User: The target is DNA topoisomerase III from Enterococcus faecium.

Target sequence: MKAASEKQEAARHLGICPKCQEQEVLLYQKVAACTSEACDFKLWTTIAKKKLTATQLKEIIQNSRTSQPVKGLKGQKGSFEATIVLKEDFTTGFEFSEKKKTNFKKRTRRTTK

Starting antibody Fv, numbered sequentially along each chain: VH: QVQLVQSGAEVKKPGSSVKVSCKASGGPLRIYNISWVRQAPGQGLEWMGWIFTRRGKINYAQKFQGRVIITADESSNTAYMELNSLKSEDTAVYYCAKLAVFFRKKSSDQFYLIIDIWGQGTMVTVSS VL: DIVLTQTPLSLPVSLGDQASISCRSSQSLVDDDGDNWLHWYLQKPGQSPKLLIYKASIQISGVPDRFSGSGSGTDFTLKISRVEAEDLGVYFCSQGYDPLSPTFGAGTKLELK

All structures and effects on binding here are computed, not measured. What does heavy-chain R55K with light-chain Y54V+I58S do?

Model: Heavy-chain Arg55 starts with a salt bridge to target Glu22. Light-chain Tyr54 hydrogen-bonds to the backbone of target Gly15, and light-chain Ile58 rests against target Ala10 and His13. Predicted affinity decreases sharply, and the mutant has no reliable pose. The shorter side chains may give up several contacts, but no single mutation can be blamed.

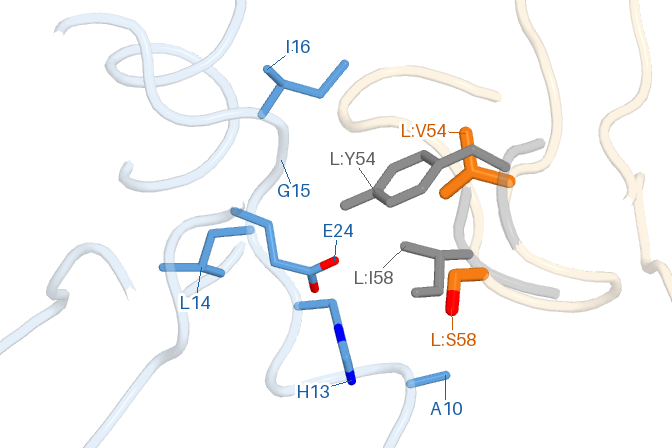
Light-chain Y54V+I58S is overlaid on the starting pose near target Ala10, His13 and Gly15, with old side chains gray, new ones orange and target residues blue. Only one of the repeated predictions is pictured each time, with dashes for its possible hydrogen bonds; only those that persist from model to model count as bonds in the text.

User: What about heavy-chain V101A?

Model: Val101, in CDR-H3, shares a backbone-to-backbone hydrogen bond with target Gln21. Alanine is expected to enhance affinity, making this the best design so far. The bond persists, and heavy-chain Lys98 now lies against target Gln21. A backbone bond needs no particular side chain, and trimming the branched valine may let the loop settle better.

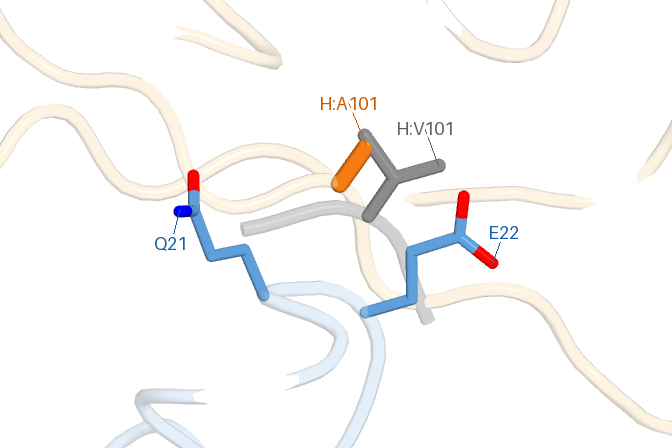
Heavy-chain V101A is shown with target Gln21 and Glu22.

User: With V101A kept, how does heavy-chain R30I+L99A with light-chain I60L fare?

Model: Heavy-chain Arg30, in CDR-H1, hydrogen-bonds through its backbone to target Gln21, which CDR-H3 Leu99 grazes. Light-chain framework Ile60 just reaches target Gln62. The mutant comes out behind in the prediction and is dropped. Neither new heavy-chain residue holds a contact, while light-chain Leu60 remains marginal. Heavy-chain Lys98 gains a hydrogen bond to target Gln21, but heavy-chain Pro28 leaves target Ser64, so a shifted CDR-H1 may contribute.

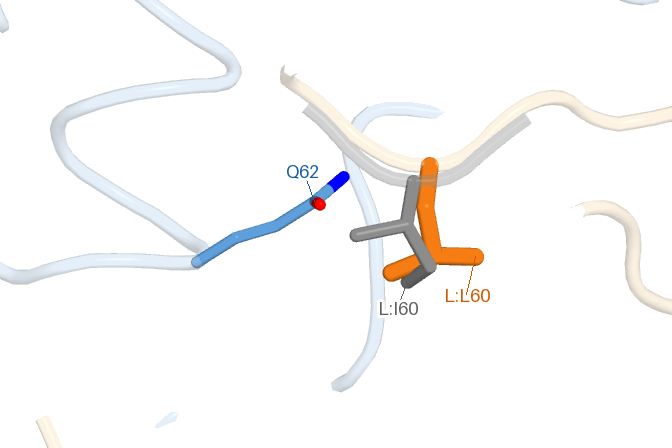
Light-chain I60L appears beside target Gln62.

User: And heavy-chain P28G with light-chain Y54K?

Model: Heavy-chain Pro28 lies against target Ser64, Leu86, Lys87, Glu88 and Phe90. Light-chain Tyr54, in CDR-L2, both touches and hydrogen-bonds to target Gly15 and Glu24. Computed binding goes down steeply, leaving no trustworthy pose. Glycine probably loosens CDR-H1, and lysine lacks tyrosine's flat ring, though their effects cannot be separated.

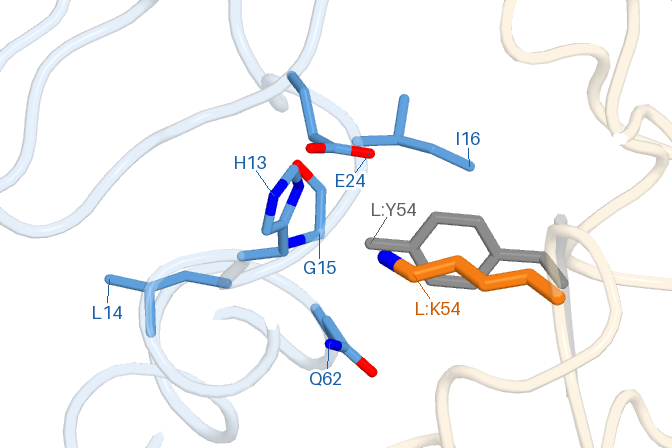
Light-chain Y54K is overlaid on the earlier pose near target Gly15, Ile16 and Glu24.

User: What happens with light-chain Y54F?

Model: This is the same tyrosine that bonds to target Glu24 and the Gly15 backbone. Phenylalanine is predicted to be severely damaging, and the complex cannot be modelled with confidence. Since only the hydroxyl is removed, its hydrogen bonds probably anchor this loop in a way the ring alone cannot.

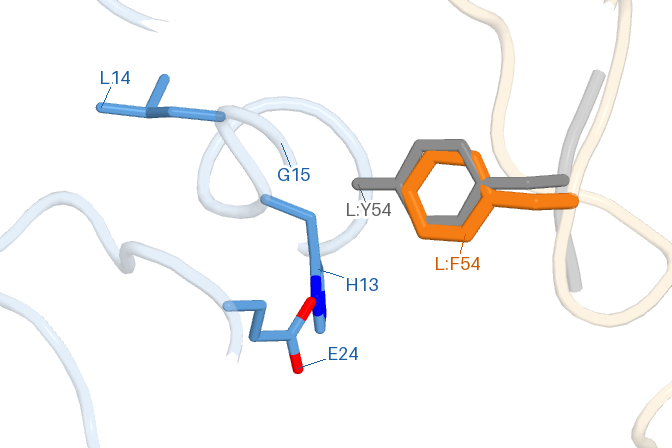
Light-chain Y54F is shown with target His13, Leu14, Gly15 and Glu24.

User: How about heavy-chain R54F?

Model: Arg54, in CDR-H2, leans on target Cys20 and hydrogen-bonds to its backbone. The mutation is expected to reduce affinity and is not kept. Phenylalanine finds no lasting contact, probably because an exposed backbone carbonyl calls for a hydrogen-bond donor, which this side chain lacks.

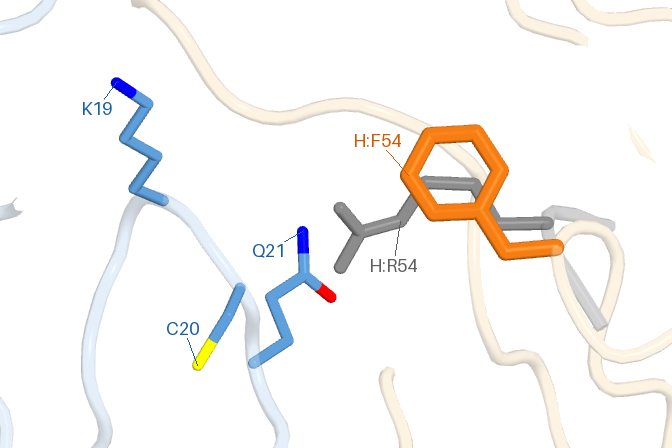
Heavy-chain R54F appears with target Lys19, Cys20 and Gln21.

User: What does heavy-chain K105N do?

Model: Lys105, in CDR-H3, only brushes target Thr35 and Glu37. Predicted affinity is essentially unchanged, so lysine stays. Asparagine makes no consistent contact, suggesting that the positive charge contributes little despite the nearby glutamate.

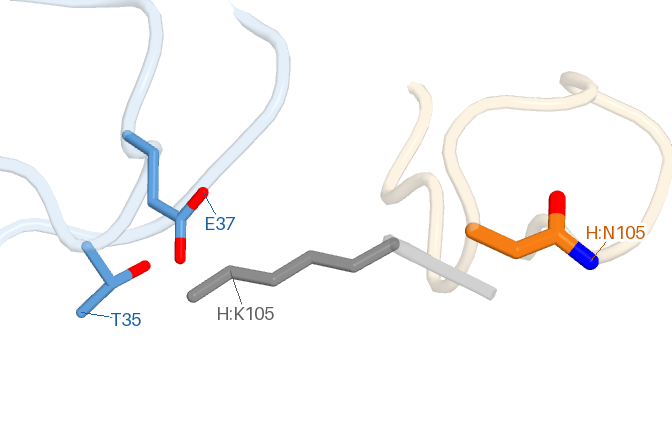
Heavy-chain K105N is drawn near target Thr35 and Glu37.

User: And heavy-chain L29S with light-chain S101A?

Model: Neither Leu29 in CDR-H1 nor Ser101 in CDR-L3 has a stable contact with the target. The mutant comes out far behind in the prediction, with no dependable pose. Direct contacts do not explain this. One possibility is that the hydrophobic leucine supports its loop's shape, but the light-chain mutation could also matter.

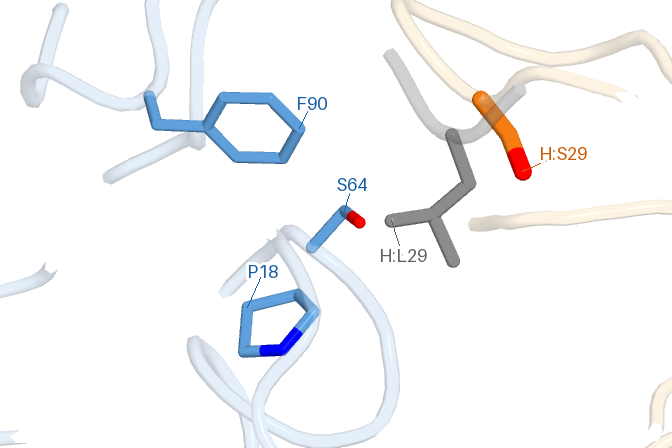
Heavy-chain L29S is overlaid on the earlier pose near target Pro18, Ser64 and Phe90.

User: What is the effect of heavy-chain R55Y?

Model: Arg55, in CDR-H2, forms the salt bridge with target Glu22. Tyrosine is predicted to be tolerated, with no clear gain, and is not adopted. It lies against that glutamate and hydrogen-bonds to it, plausibly compensating for the charge pair. Elsewhere in the heavy chain, Lys98 trades packing for a hydrogen bond with target Gln21, Arg30 loses its bond to that residue, and Pro28 leaves target Ser64.

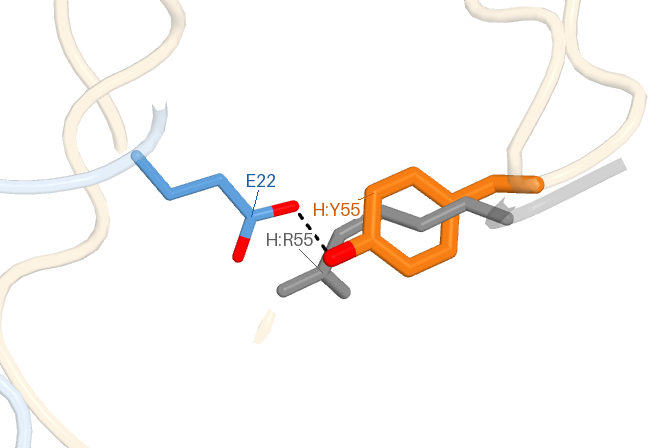
Heavy-chain R55Y is shown beside target Glu22.

User: How does light-chain Y54S fare?

Model: Tyr54 supplies packing and hydrogen bonds at target Gly15 and Glu24. With serine, predicted affinity decreases greatly, and no convincing pose emerges. Serine has a hydroxyl but holds it much closer to the backbone. Taken with the phenylalanine mutant, this suggests that the site needs a hydroxyl at the reach the ring provides.

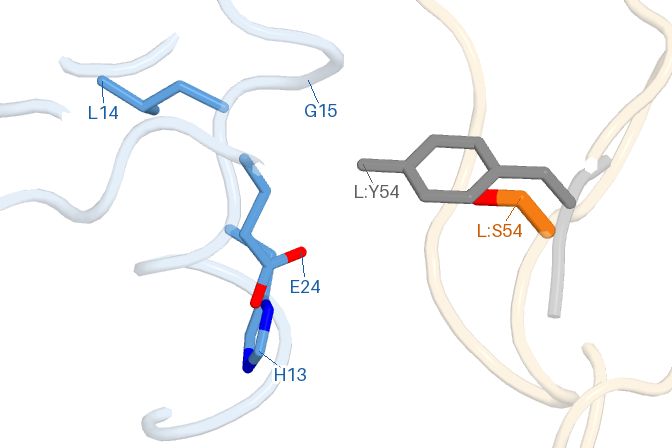
Light-chain Y54S appears with target His13, Leu14, Gly15 and Glu24.

User: What about light-chain L100N?

Model: Leu100, in CDR-L3, has no persistent contact with the target. Computed binding goes up, and L100N joins heavy-chain V101A in the best design so far. Asparagine has no such contact either, so the interface offers no direct explanation. A polar residue may simply suit this loop better.

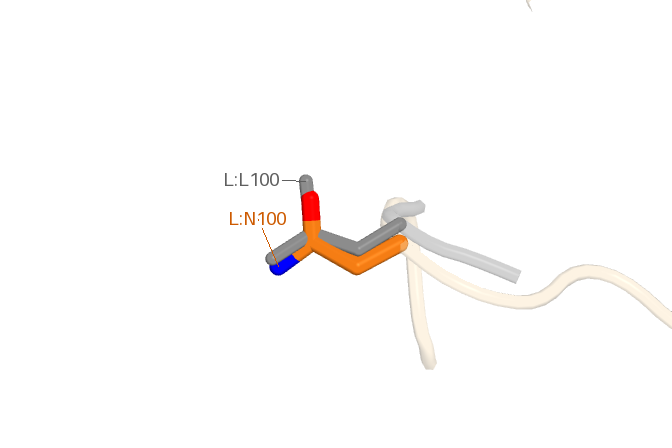
Light-chain L100N is shown with no target residue close enough to draw.

User: On that background, what does heavy-chain I31V do?

Model: Ile31 sits in CDR-H1 without steadily engaging the target. The mutant comes out about level in the prediction, so isoleucine remains. Valine is similarly unengaged. Light-chain Ile58 picks up target Ala10 while heavy-chain Arg54 loses its bond to target Cys20, changes that may offset each other.

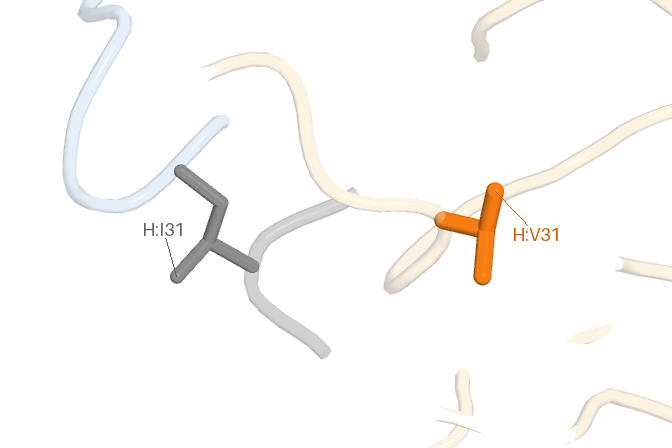
Heavy-chain I31V is shown with the earlier binder overlaid on the new pose and no target residue near enough to draw.

User: And heavy-chain F102L with light-chain S61A?

Model: Heavy-chain Phe102, in CDR-H3, rests on target Gln23 and Glu24. Light-chain framework Ser61 meets a target helix at Lys58 and Gln62, bonding to the latter through its own backbone. The pair is predicted to be advantageous, and both mutations are carried forward.

Leucine keeps the old contacts and adds target Ile16 and Glu22, while alanine keeps serine's and adds target Glu59. Light-chain Ile58 also gains target Ala10. In exchange, heavy-chain Ala101 loses its bond to target Gln21, and heavy-chain Ile114 and Asp116 no longer pack against target Ile16. Better nonpolar fit at either mutated site could account for the gain.

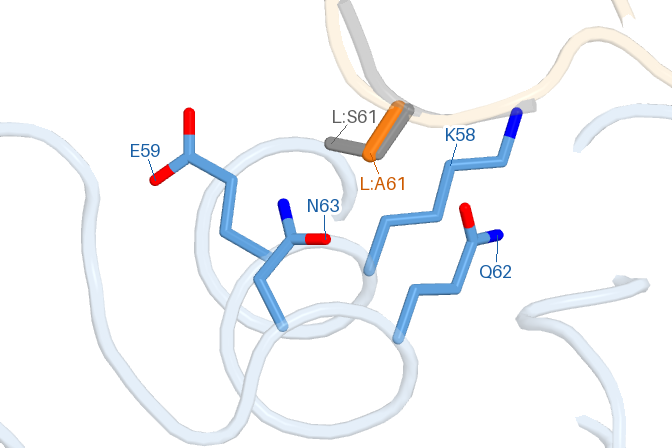
Light-chain S61A is drawn with target Lys58, Glu59, Gln62 and Asn63.

User: What happens with heavy-chain P28F+F103L+D116Q?

Model: In the best design so far, Pro28 no longer holds a firm target contact. In CDR-H3, Phe103 lies against target Glu22 and bonds through its backbone to target Glu22 and Gln23, while Asp116 skims target Ile16. Predicted affinity increases, and all three mutations are kept.

Heavy-chain Phe28 covers target Leu86, Lys87, Glu88 and Phe90. Its neighbor Leu29 now meets target Pro18 and Phe90, and heavy-chain Arg30 regains its backbone bond to target Gln21. Heavy-chain Leu103 preserves the backbone bonds, and Gln116 stays peripheral. Heavy-chain Lys98 loses a hydrogen bond to target Gln21, and heavy-chain Leu102 leaves target Glu24. Hydrophobic burial by CDR-H1 is a plausible cause, although no mutant isolates it.

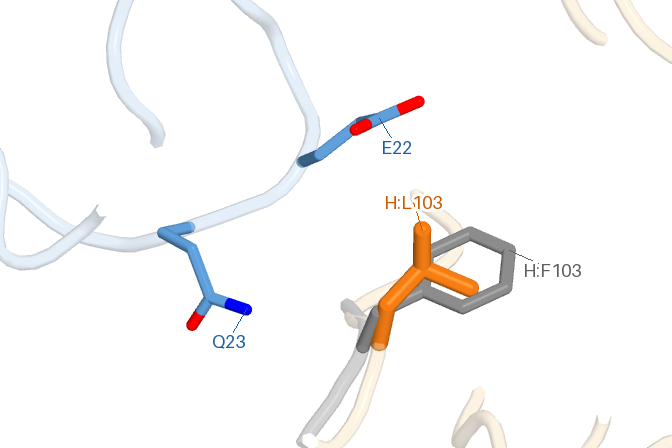
Heavy-chain F103L appears beside target Glu22 and Gln23.

User: How does heavy-chain K98R fare?

Model: Lys98, at the base of CDR-H3, now makes only glancing contact with target Gln21. Computed binding goes down sharply, so lysine stays. Arginine presses against that glutamine and hydrogen-bonds to it, but heavy-chain Gln1 loses target Asn63, and heavy-chain Leu29 loses target Pro18 and Phe90. The larger side chain may gain its local bond by displacing more valuable packing.

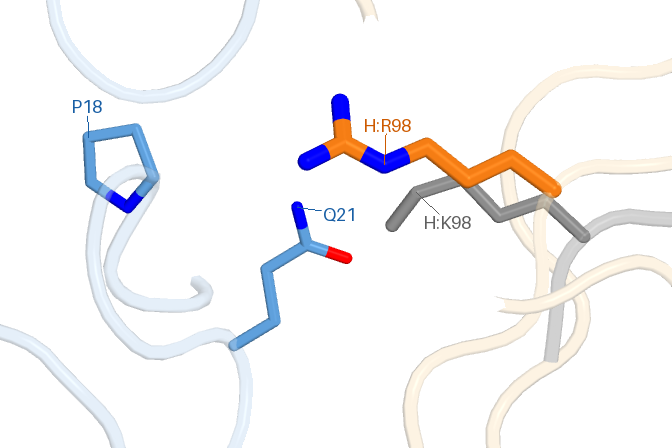
Heavy-chain K98R is shown with target Pro18 and Gln21.

User: Which design is best overall, and what does this target want from a binder?

Model: The best carries heavy-chain P28F+V101A+F102L+F103L+D116Q and light-chain S61A+L100N. It comes out far ahead of the start in the prediction, with a confidently modelled interface.

Final sequence: VH: QVQLVQSGAEVKKPGSSVKVSCKASGGFLRIYNISWVRQAPGQGLEWMGWIFTRRGKINYAQKFQGRVIITADESSNTAYMELNSLKSEDTAVYYCAKLAALLRKKSSDQFYLIIQIWGQGTMVTVSS VL: DIVLTQTPLSLPVSLGDQASISCRSSQSLVDDDGDNWLHWYLQKPGQSPKLLIYKASIQIAGVPDRFSGSGSGTDFTLKISRVEAEDLGVYFCSQGYDPNSPTFGAGTKLELK

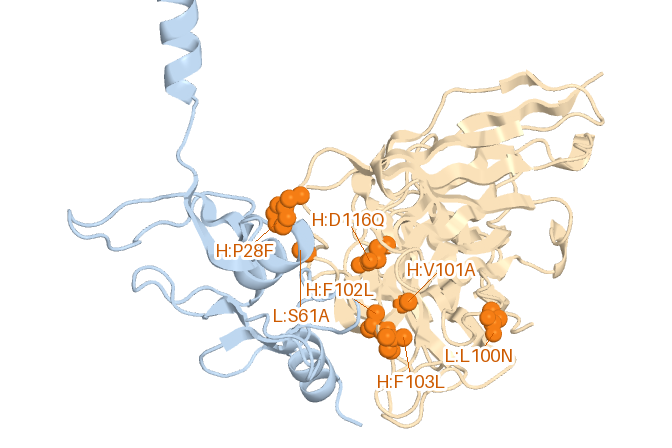
The whole final complex is shown with the target pale blue, the binder pale orange and side chains that differ from the start as orange spheres.

The predictions favor well-placed polar contacts along the target loop from Gly15 to Glu24. The clearest requirement is tyrosine at light-chain 54, bonding to target Gly15 and Glu24, with light-chain Lys55 forming a salt bridge to the same glutamate. Heavy-chain 54 favors arginine, a donor to the target Cys20 backbone, over phenylalanine, whereas heavy-chain 55 accepts arginine or tyrosine. Heavy-chain Arg30 and Leu103 hold target Gln21 through Gln23 with their backbones.

Around these bonds, the favored designs place nonpolar side chains: heavy-chain Phe28 and Leu29 around target Phe90, heavy-chain Ala100 and Leu102 on target Ile16, light-chain Ile58 on target Ala10 and His13, and the small light-chain Ala61 against the target helix. Support for these comes from modelled contacts and combined mutations. Alanine at heavy-chain 101 and asparagine at light-chain 100 each improve predicted binding as single mutations.

The predictions argue against removing the hydroxyl or shortening the side chain of light-chain Tyr54, against arginine at heavy-chain 98 and, less certainly, against glycine at heavy-chain 28 or serine at heavy-chain 29. An added hydrogen bond is not expected to help if it costs the surrounding packing.